# Fitting a minibinder to an Arthrobacter monooxygenase

This site on the antibiotic biosynthesis monooxygenase from Arthrobacter poses a problem of mixed chemistry. Its helices and proline-containing loops present nonpolar surfaces alongside amides, charged side chains and backbone groups. A binder has to cover the greasy parts without stranding polar atoms away from both water and hydrogen-bond partners.

Target sequence: MTVLVQNLVPGLTREQYEGIAAALRDKLMATPGFNAHYAYESEGGMTVVEIWEAATQHDAWFDNNVRPNLPVEVTPEKHELANEMTA

Starting minibinder, 91 residues: NNPNSALSDDEQRELFKIILIAFVNYAYALEPIVYKYKKGLGVILSDSEVKKIKRYLEQLRSALQKMKDDLSDEEFEDIKKMIEEILDLLQ

Backbone model:
Amino acid sequence: MTVLVQNLVPGLTREQYEGIAAALRDKLMATPGFNAHYAYESEGGMTVVEIWEAATQHDAWFDNNVRPNLPVEVTPEKHELANEMTA
Amino acid sequence: NNPNSALSDDEQRELFKIILIAFVNYAYALEPIVYKYKKGLGVILSDSEVKKIKRYLEQLRSALQKMKDDLSDEEFEDIKKMIEEILDLLQ
């Protein structure tokens, strides 16, 4: 079931986000089940939103590539999509 | 930076440092909130919220120690002092 995954990354500046995104972009783009990645500045940091074909595919990516680099515990917020309409 | 998708050990360490500093910035923002909570100055934190903040800061302190050699002595000590001061308020 297609999922929306959301993370608020507190304290992260736009410049810091851009460096992290550049470092991970190619590997993320090649990951099975990855669909889309969006980010915006929010109060307190950056909010990242992703679309994945399945929660398990996101979790495999996150646990292998993101979680090892996190200094604290993070639990991504996941929501099953009721619908998706793209251009 | 690595446009070919694989992260070297150096690139992973730099990524960890960037993310560590983001969480340090958030901890700096928590300091006045925790102070007001302890002084009864209009901030209310539940026991669960206090426990989460303590766990967060303890993990941040541990991560900071791993990055000691990647920070100047001044940066390391300033961040360490801030974390310990907040943890002491939550004692």

All structures and effects on binding here are a prediction model's presumably reasonable guesses, and none is measured. Each step makes one substitution in the current lead, the best design so far, and only an improvement is carried forward. Substitutions always refer to the binder.

## The two helices and the target's prolines

Step 1 is Y26L, on the binder's first helix, where the tyrosine rests against target P10. Our model suggests that Y26L hinders recognition of the target, so Y26 stays. The variant has no reliable placement from which to read contacts. Aromatic faces often stack well on proline rings, and leucine plausibly cannot reproduce that fit.

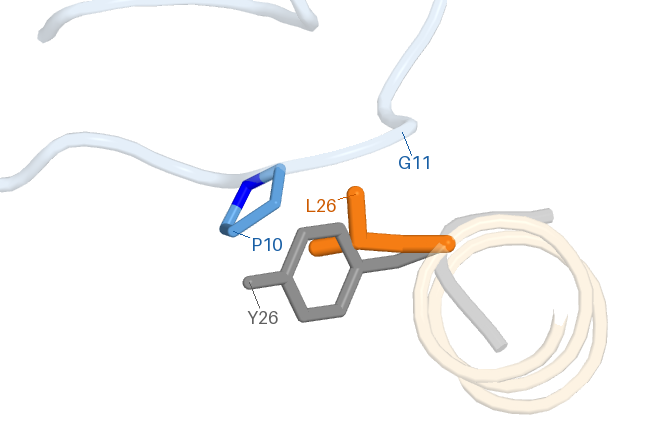
Y26L beside target P10 and G11, with the old side chain in gray, the new one in orange and target residues in blue. Each close-up shows one of several predicted models, with close polar atoms joined by dashes; only those that persist from model to model count as bonds in the text.

Step 2, L60V, shortens a leucine on the second helix that only grazes target P71 and V72. The takeaway for L60V is that predicted binding holds steady, and the current lead is unchanged. Valine still brushes V72. Elsewhere, binder N2 and S5 gain contacts while L7 and Q59 lose some, shifts that may offset one another.

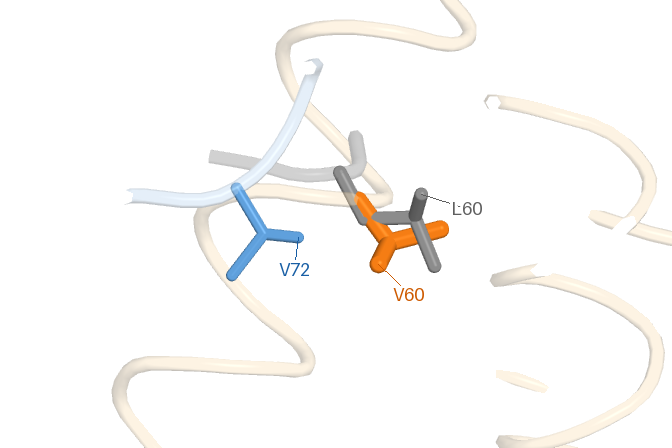
L60V next to target V72.

## The N-terminal loop

Step 3 is L7F, in the binder's opening loop, where leucine lies against target A23 and L24. The L7F variant's affinity is estimated to be close to that of the current lead, so it is set aside. The ring keeps both partners and reaches target K27 and N65, and neighboring loop residues gain contacts too. However, binder L15 loses target I20 and binder I18 loses target Q16, so gains in the loop may be paid for along the helix.

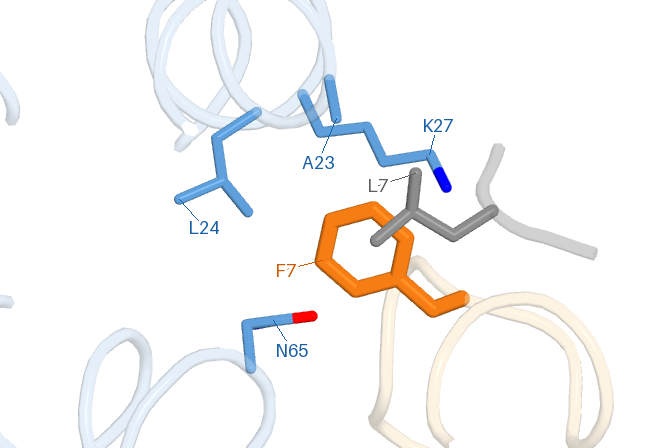
L7F among target A23, L24, K27 and N65.

Step 4, L7I, replaces the same leucine, on target A23 and L24, with its isomer. Our model suggests that recognition is essentially unaffected, and L7 remains. Isoleucine touches only L24. All three hydrophobic residues tried here reach L24, which may be all that this position needs to do.

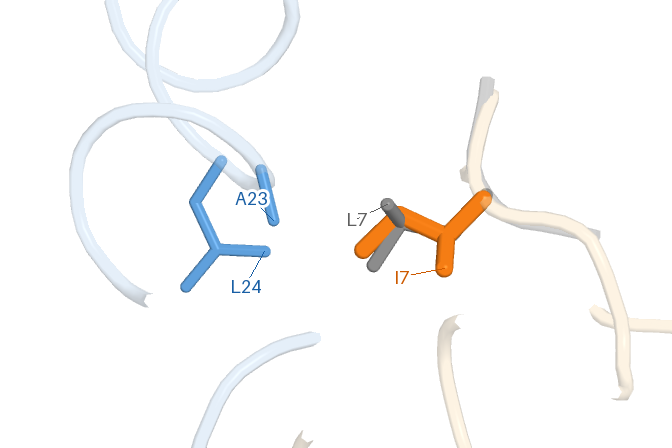
L7I beside target A23 and L24.

## The helix faces near target P71 and P10

Step 5 is A63I, enlarging a second-helix alanine that sits against target P71. The takeaway here is that predicted binding deteriorates, so alanine is kept. The model cannot settle on a bound arrangement. A likely reading is that a methyl group fits beside the proline while a branched side chain crowds it.

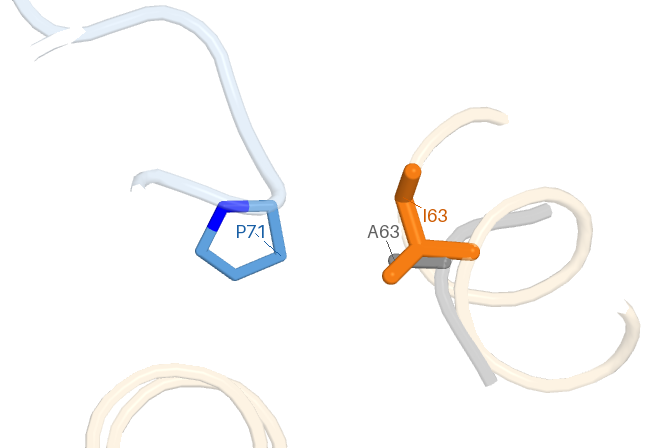
A63I near target P71, with the variant laid onto the earlier design's pose.

Step 6, F23S, removes a first-helix ring that contacts target P10, P71 and V72. The variant's affinity is estimated to be higher than that of the current lead, and F23S is carried forward. Serine only skims those three residues. Meanwhile, binder S5 and the backbone of A6 form hydrogen bonds to target N65, and A6 meets target K27, although binder L7 and I19 lose target A23 and N69, respectively. Perhaps the ring props the surfaces apart and a smaller residue lets the binder settle. A side chain can touch the target extensively and still be a poor fit.

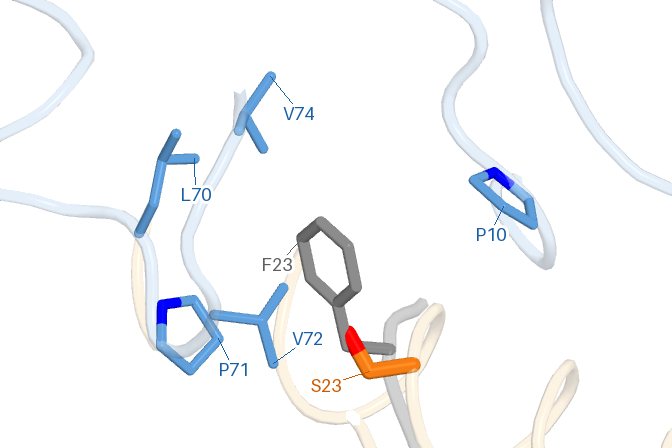
F23S among target P10, L70, P71, V72 and V74.

Step 7 tries Y26I in the new lead, again replacing the tyrosine on target P10. Our model suggests that Y26I severely hinders recognition, and it is dropped. No dependable complex emerges. Since leucine and isoleucine both fall short, hydrophobicity alone seems insufficient, although these variants do not separate the value of tyrosine's ring from that of its reach or its hydroxyl.

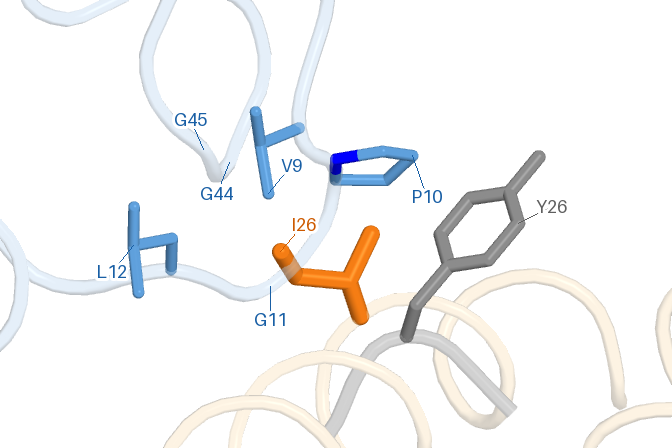
Y26I laid onto the earlier design's pose, near target P10, G11, G44 and their neighbors.

Step 8 is Q65E, at a second-helix position with no persistent target contact. The takeaway for Q65E is that computed binding stays level, so Q65 is retained. Glutamate finds no steady partner either, and its charge probably remains in water.

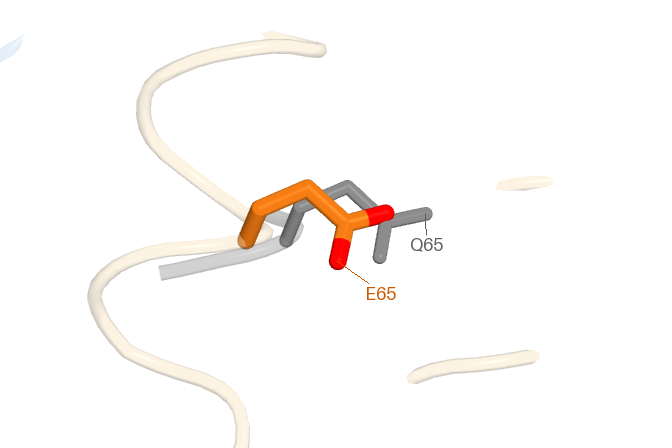
Q65E, with no target residue close enough to be drawn.

## The middle of the first helix

Step 9, A22I, adds bulk where alanine lies against target G11 and L12. This variant's affinity is estimated to be far lower than that of the current lead, which keeps A22. The model gives no trustworthy placement. Glycine allows a helix to approach the target backbone closely, and isoleucine probably needs more room than that approach leaves.

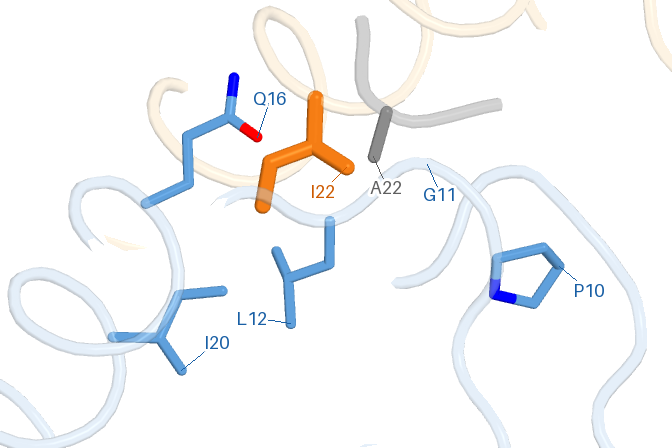
A22I among target P10, G11, L12, Q16 and I20.

Step 10 is F16M, replacing a ring that spans target N69, L70 and P71. Our model suggests that F16M makes little difference to recognition, so F16 stays. Methionine retains only N69, and binder L20 also loses touch with target P71. The contacts do not explain why this thinner packing is tolerated.

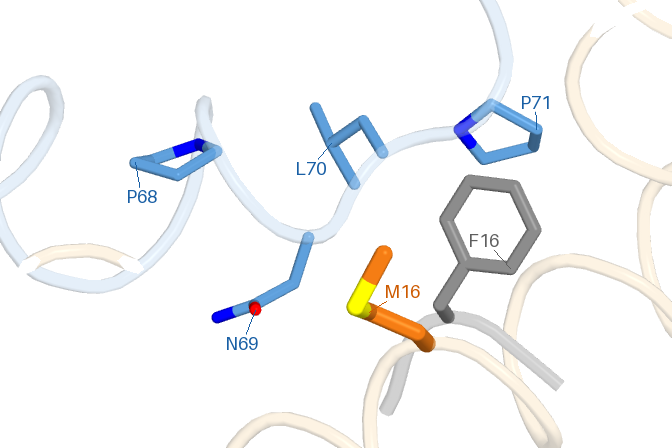
F16M beside target P68, N69, L70 and P71.

Step 11, I19F, changes an isoleucine nestled against target I20, L70 and P71. The takeaway is that predicted binding improves, and I19F joins F23S in the current lead. Phenylalanine keeps those partners and extends to target V9 and N69. The binder's loop gives up hydrogen bonds from N2 and S5, along with the contact between A6 and target K27. Fuller occupation of a hydrophobic recess plausibly outweighs these losses at the rim.

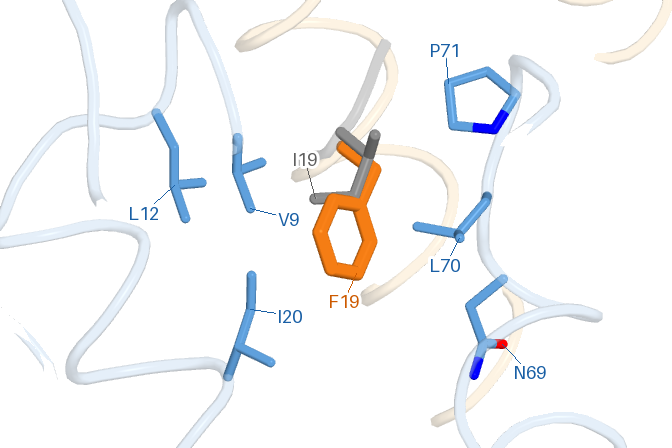
I19F among target V9, L12, I20, N69, L70 and P71.

## Polar positions around the interface

Step 12 is R55M, at a second-helix arginine that forms a salt bridge with target E73. The R55M variant's affinity is estimated to be about that of the current lead, and R55 is kept. Methionine loses the bridge and makes no lasting contact. An exposed ion pair may add little overall, because water already solvates both charges well.

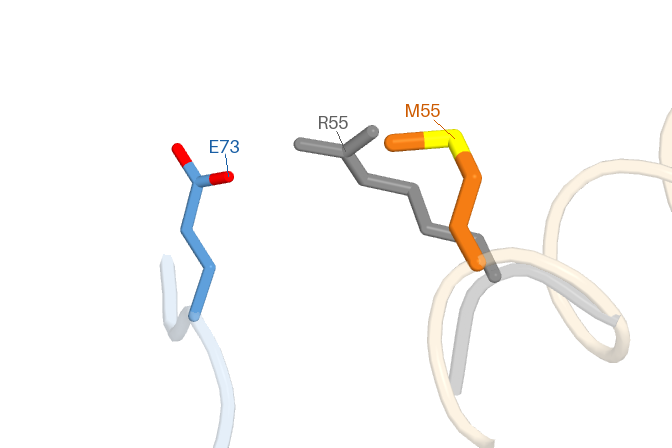
R55M near target E73.

Step 13, N2Q, lengthens an amide near the binder's N terminus that has no stable partner in the current lead. Our model suggests that recognition is unchanged, so N2 remains. Glutamine also stays unengaged, as might be expected at a mobile chain end.

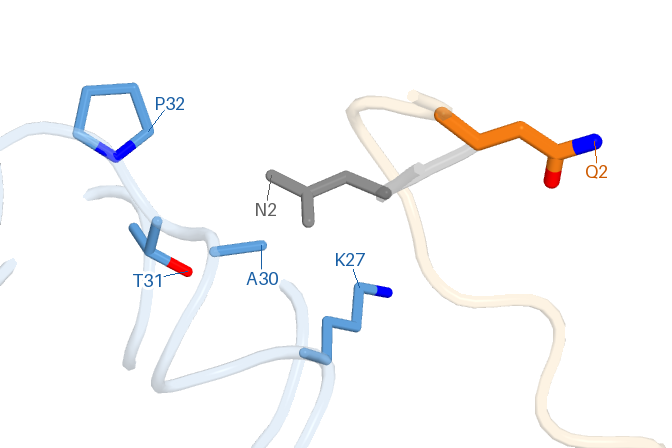
N2Q with target K27, A30, T31 and P32.

Step 14 is S23D, where serine lightly touches target P71 and V72. The takeaway for S23D is that predicted binding deteriorates sharply, and serine stays. The variant cannot be placed with any certainty. Aspartate would probably have to shed water beside nonpolar residues with nothing to balance its charge. Together with step 6, this suggests a position that suits a side chain both small and neutral.

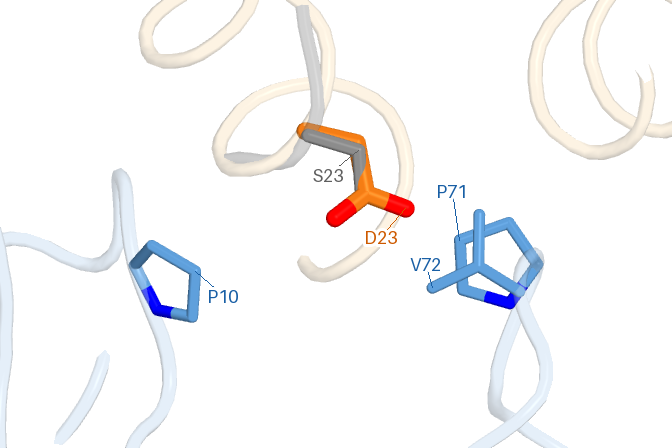
S23D near target P10, P71 and V72, with the variant laid onto the earlier design's pose.

Step 15, N2E, puts an acid in place of the unpartnered asparagine at the binder's tip. Affinity is estimated to be close to that of the current lead, so the substitution is not adopted. Glutamate does lean on target N64, but this contact may be too exposed to matter much.

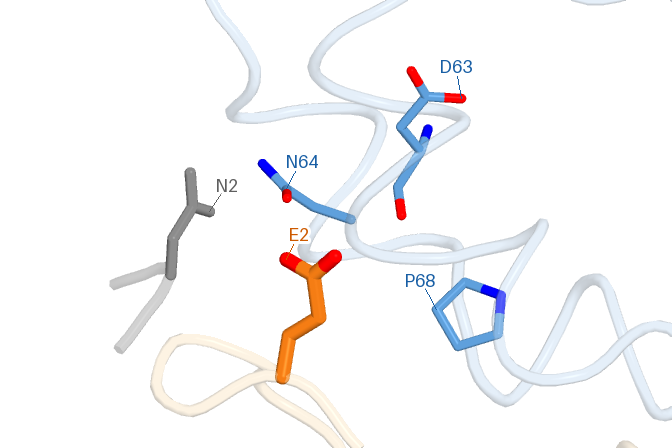
N2E near target D63, N64 and P68, with the old binder laid onto the new pose.

Step 16 is R55K, exchanging the arginine paired with target E73 for another basic residue. Our model suggests that R55K leaves recognition much as it is, and arginine remains. Lysine preserves the salt bridge. Keeping the bridge here and losing it in step 12 give similar outcomes, which argues that it contributes little.

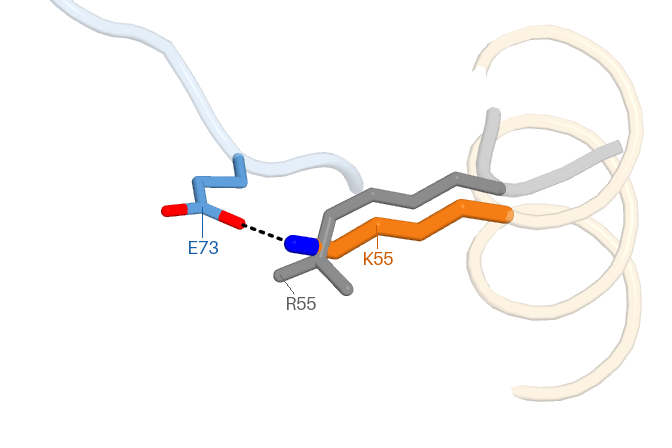
R55K near target E73.

## The flanks of the first helix and the adjoining loop

Step 17, A29Q, lengthens a first-helix alanine that makes no consistent contact with the target. The A29Q variant's affinity is estimated to exceed that of the current lead, so it is carried forward with I19F/F23S. Glutamine lies against target G44 and hydrogen-bonds to its backbone. At the other end of the interface, binder N2 meets target P68 and bonds to the backbone of N64, while binder S5 regains its bond to target N65. The amide seems to supply an extra anchor, though the loop contacts may share in the benefit.

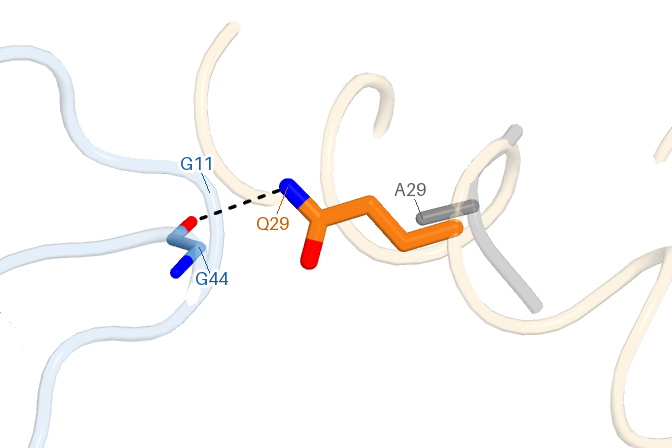
A29Q beside target G11 and G44.

Step 18 is A6L, at a loop alanine that touches target K27 and hydrogen-bonds through its own backbone to target N65. The takeaway for A6L is that modelled binding improves, and it enters the current lead. Leucine preserves both interactions and adds packing against N65. It probably covers more surface, including the hydrocarbon stem of the lysine, without disturbing the backbone bond.

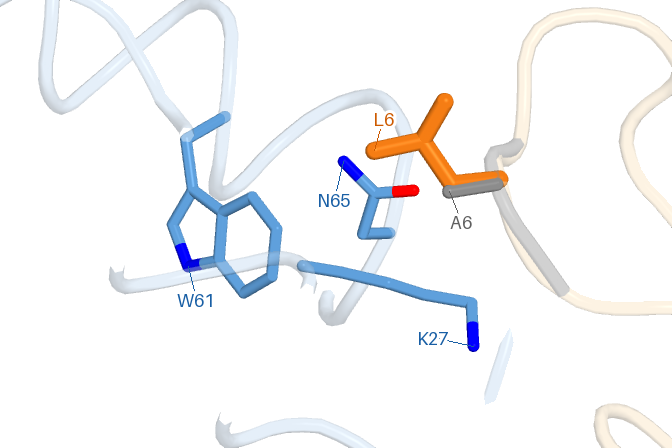
A6L among target K27, W61 and N65.

Step 19, I18W, puts a large ring where isoleucine contacts target Q16 and I20. Our model suggests that I18W hinders recognition, so I18 is retained. Tryptophan keeps I20 but trades Q16 for target G19, and a salt bridge appears between binder E11 and target K27. The indole may fit this helix surface less snugly, and the added ion pair apparently does not compensate.

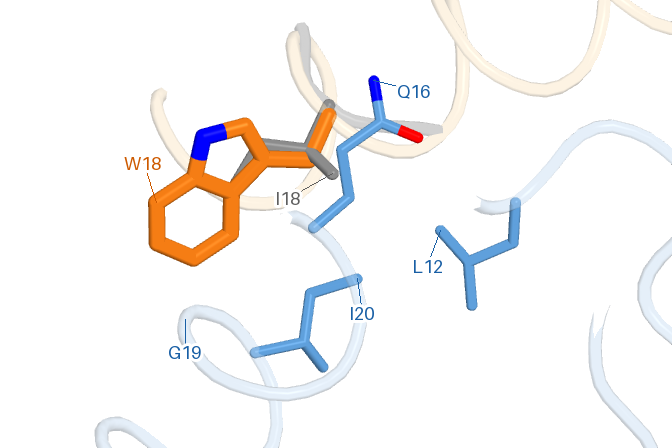
I18W among target L12, Q16, G19 and I20.

## The whole interface

The best design overall carries A6L/I19F/F23S/A29Q. It is predicted to bind far better than the starting design, and its interface is modelled with confidence.

Final sequence: NNPNSLLSDDEQRELFKIFLIASVNYAYQLEPIVYKYKKGLGVILSDSEVKKIKRYLEQLRSALQKMKDDLSDEEFEDIKKMIEEILDLLQ

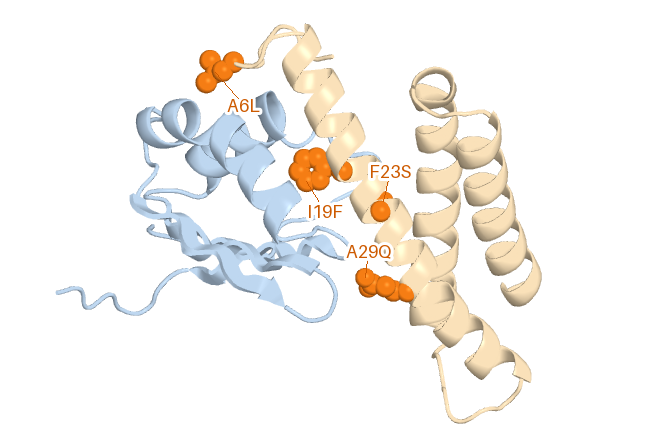
The final complex, with the target in pale blue, the binder in pale orange and side chains that differ from the start as orange spheres.

The predictions favor an interface built on the binder's first helix. L15, F16, I18 and F19 form a hydrophobic face across target I20, L24 and the stretch from N69 to P71. Phenylalanine is preferred to isoleucine at 19, where it reaches target V9, and tyrosine belongs at 26, against target P10. Binder N25 and Q29 add hydrogen bonds to the target backbone at G11 and G44, respectively.

In the binder's loop, the predictions favor leucine over alanine at 6, against target K27 and N65. Position 7 accepts several hydrophobic residues, and the substitutions tried at 2, 16, 55, 60 and 65 change little. On the second helix, Y56 and Q59 cover target V72 and E73, but their importance is untested.

Where the surfaces appear to meet closely, the predictions favor small residues: alanine at binder 22 and 63, and serine at 23. They argue against branched bulk at 22 or 63, a large ring or an acid at 23, tryptophan at 18, and aliphatic replacements for Y26.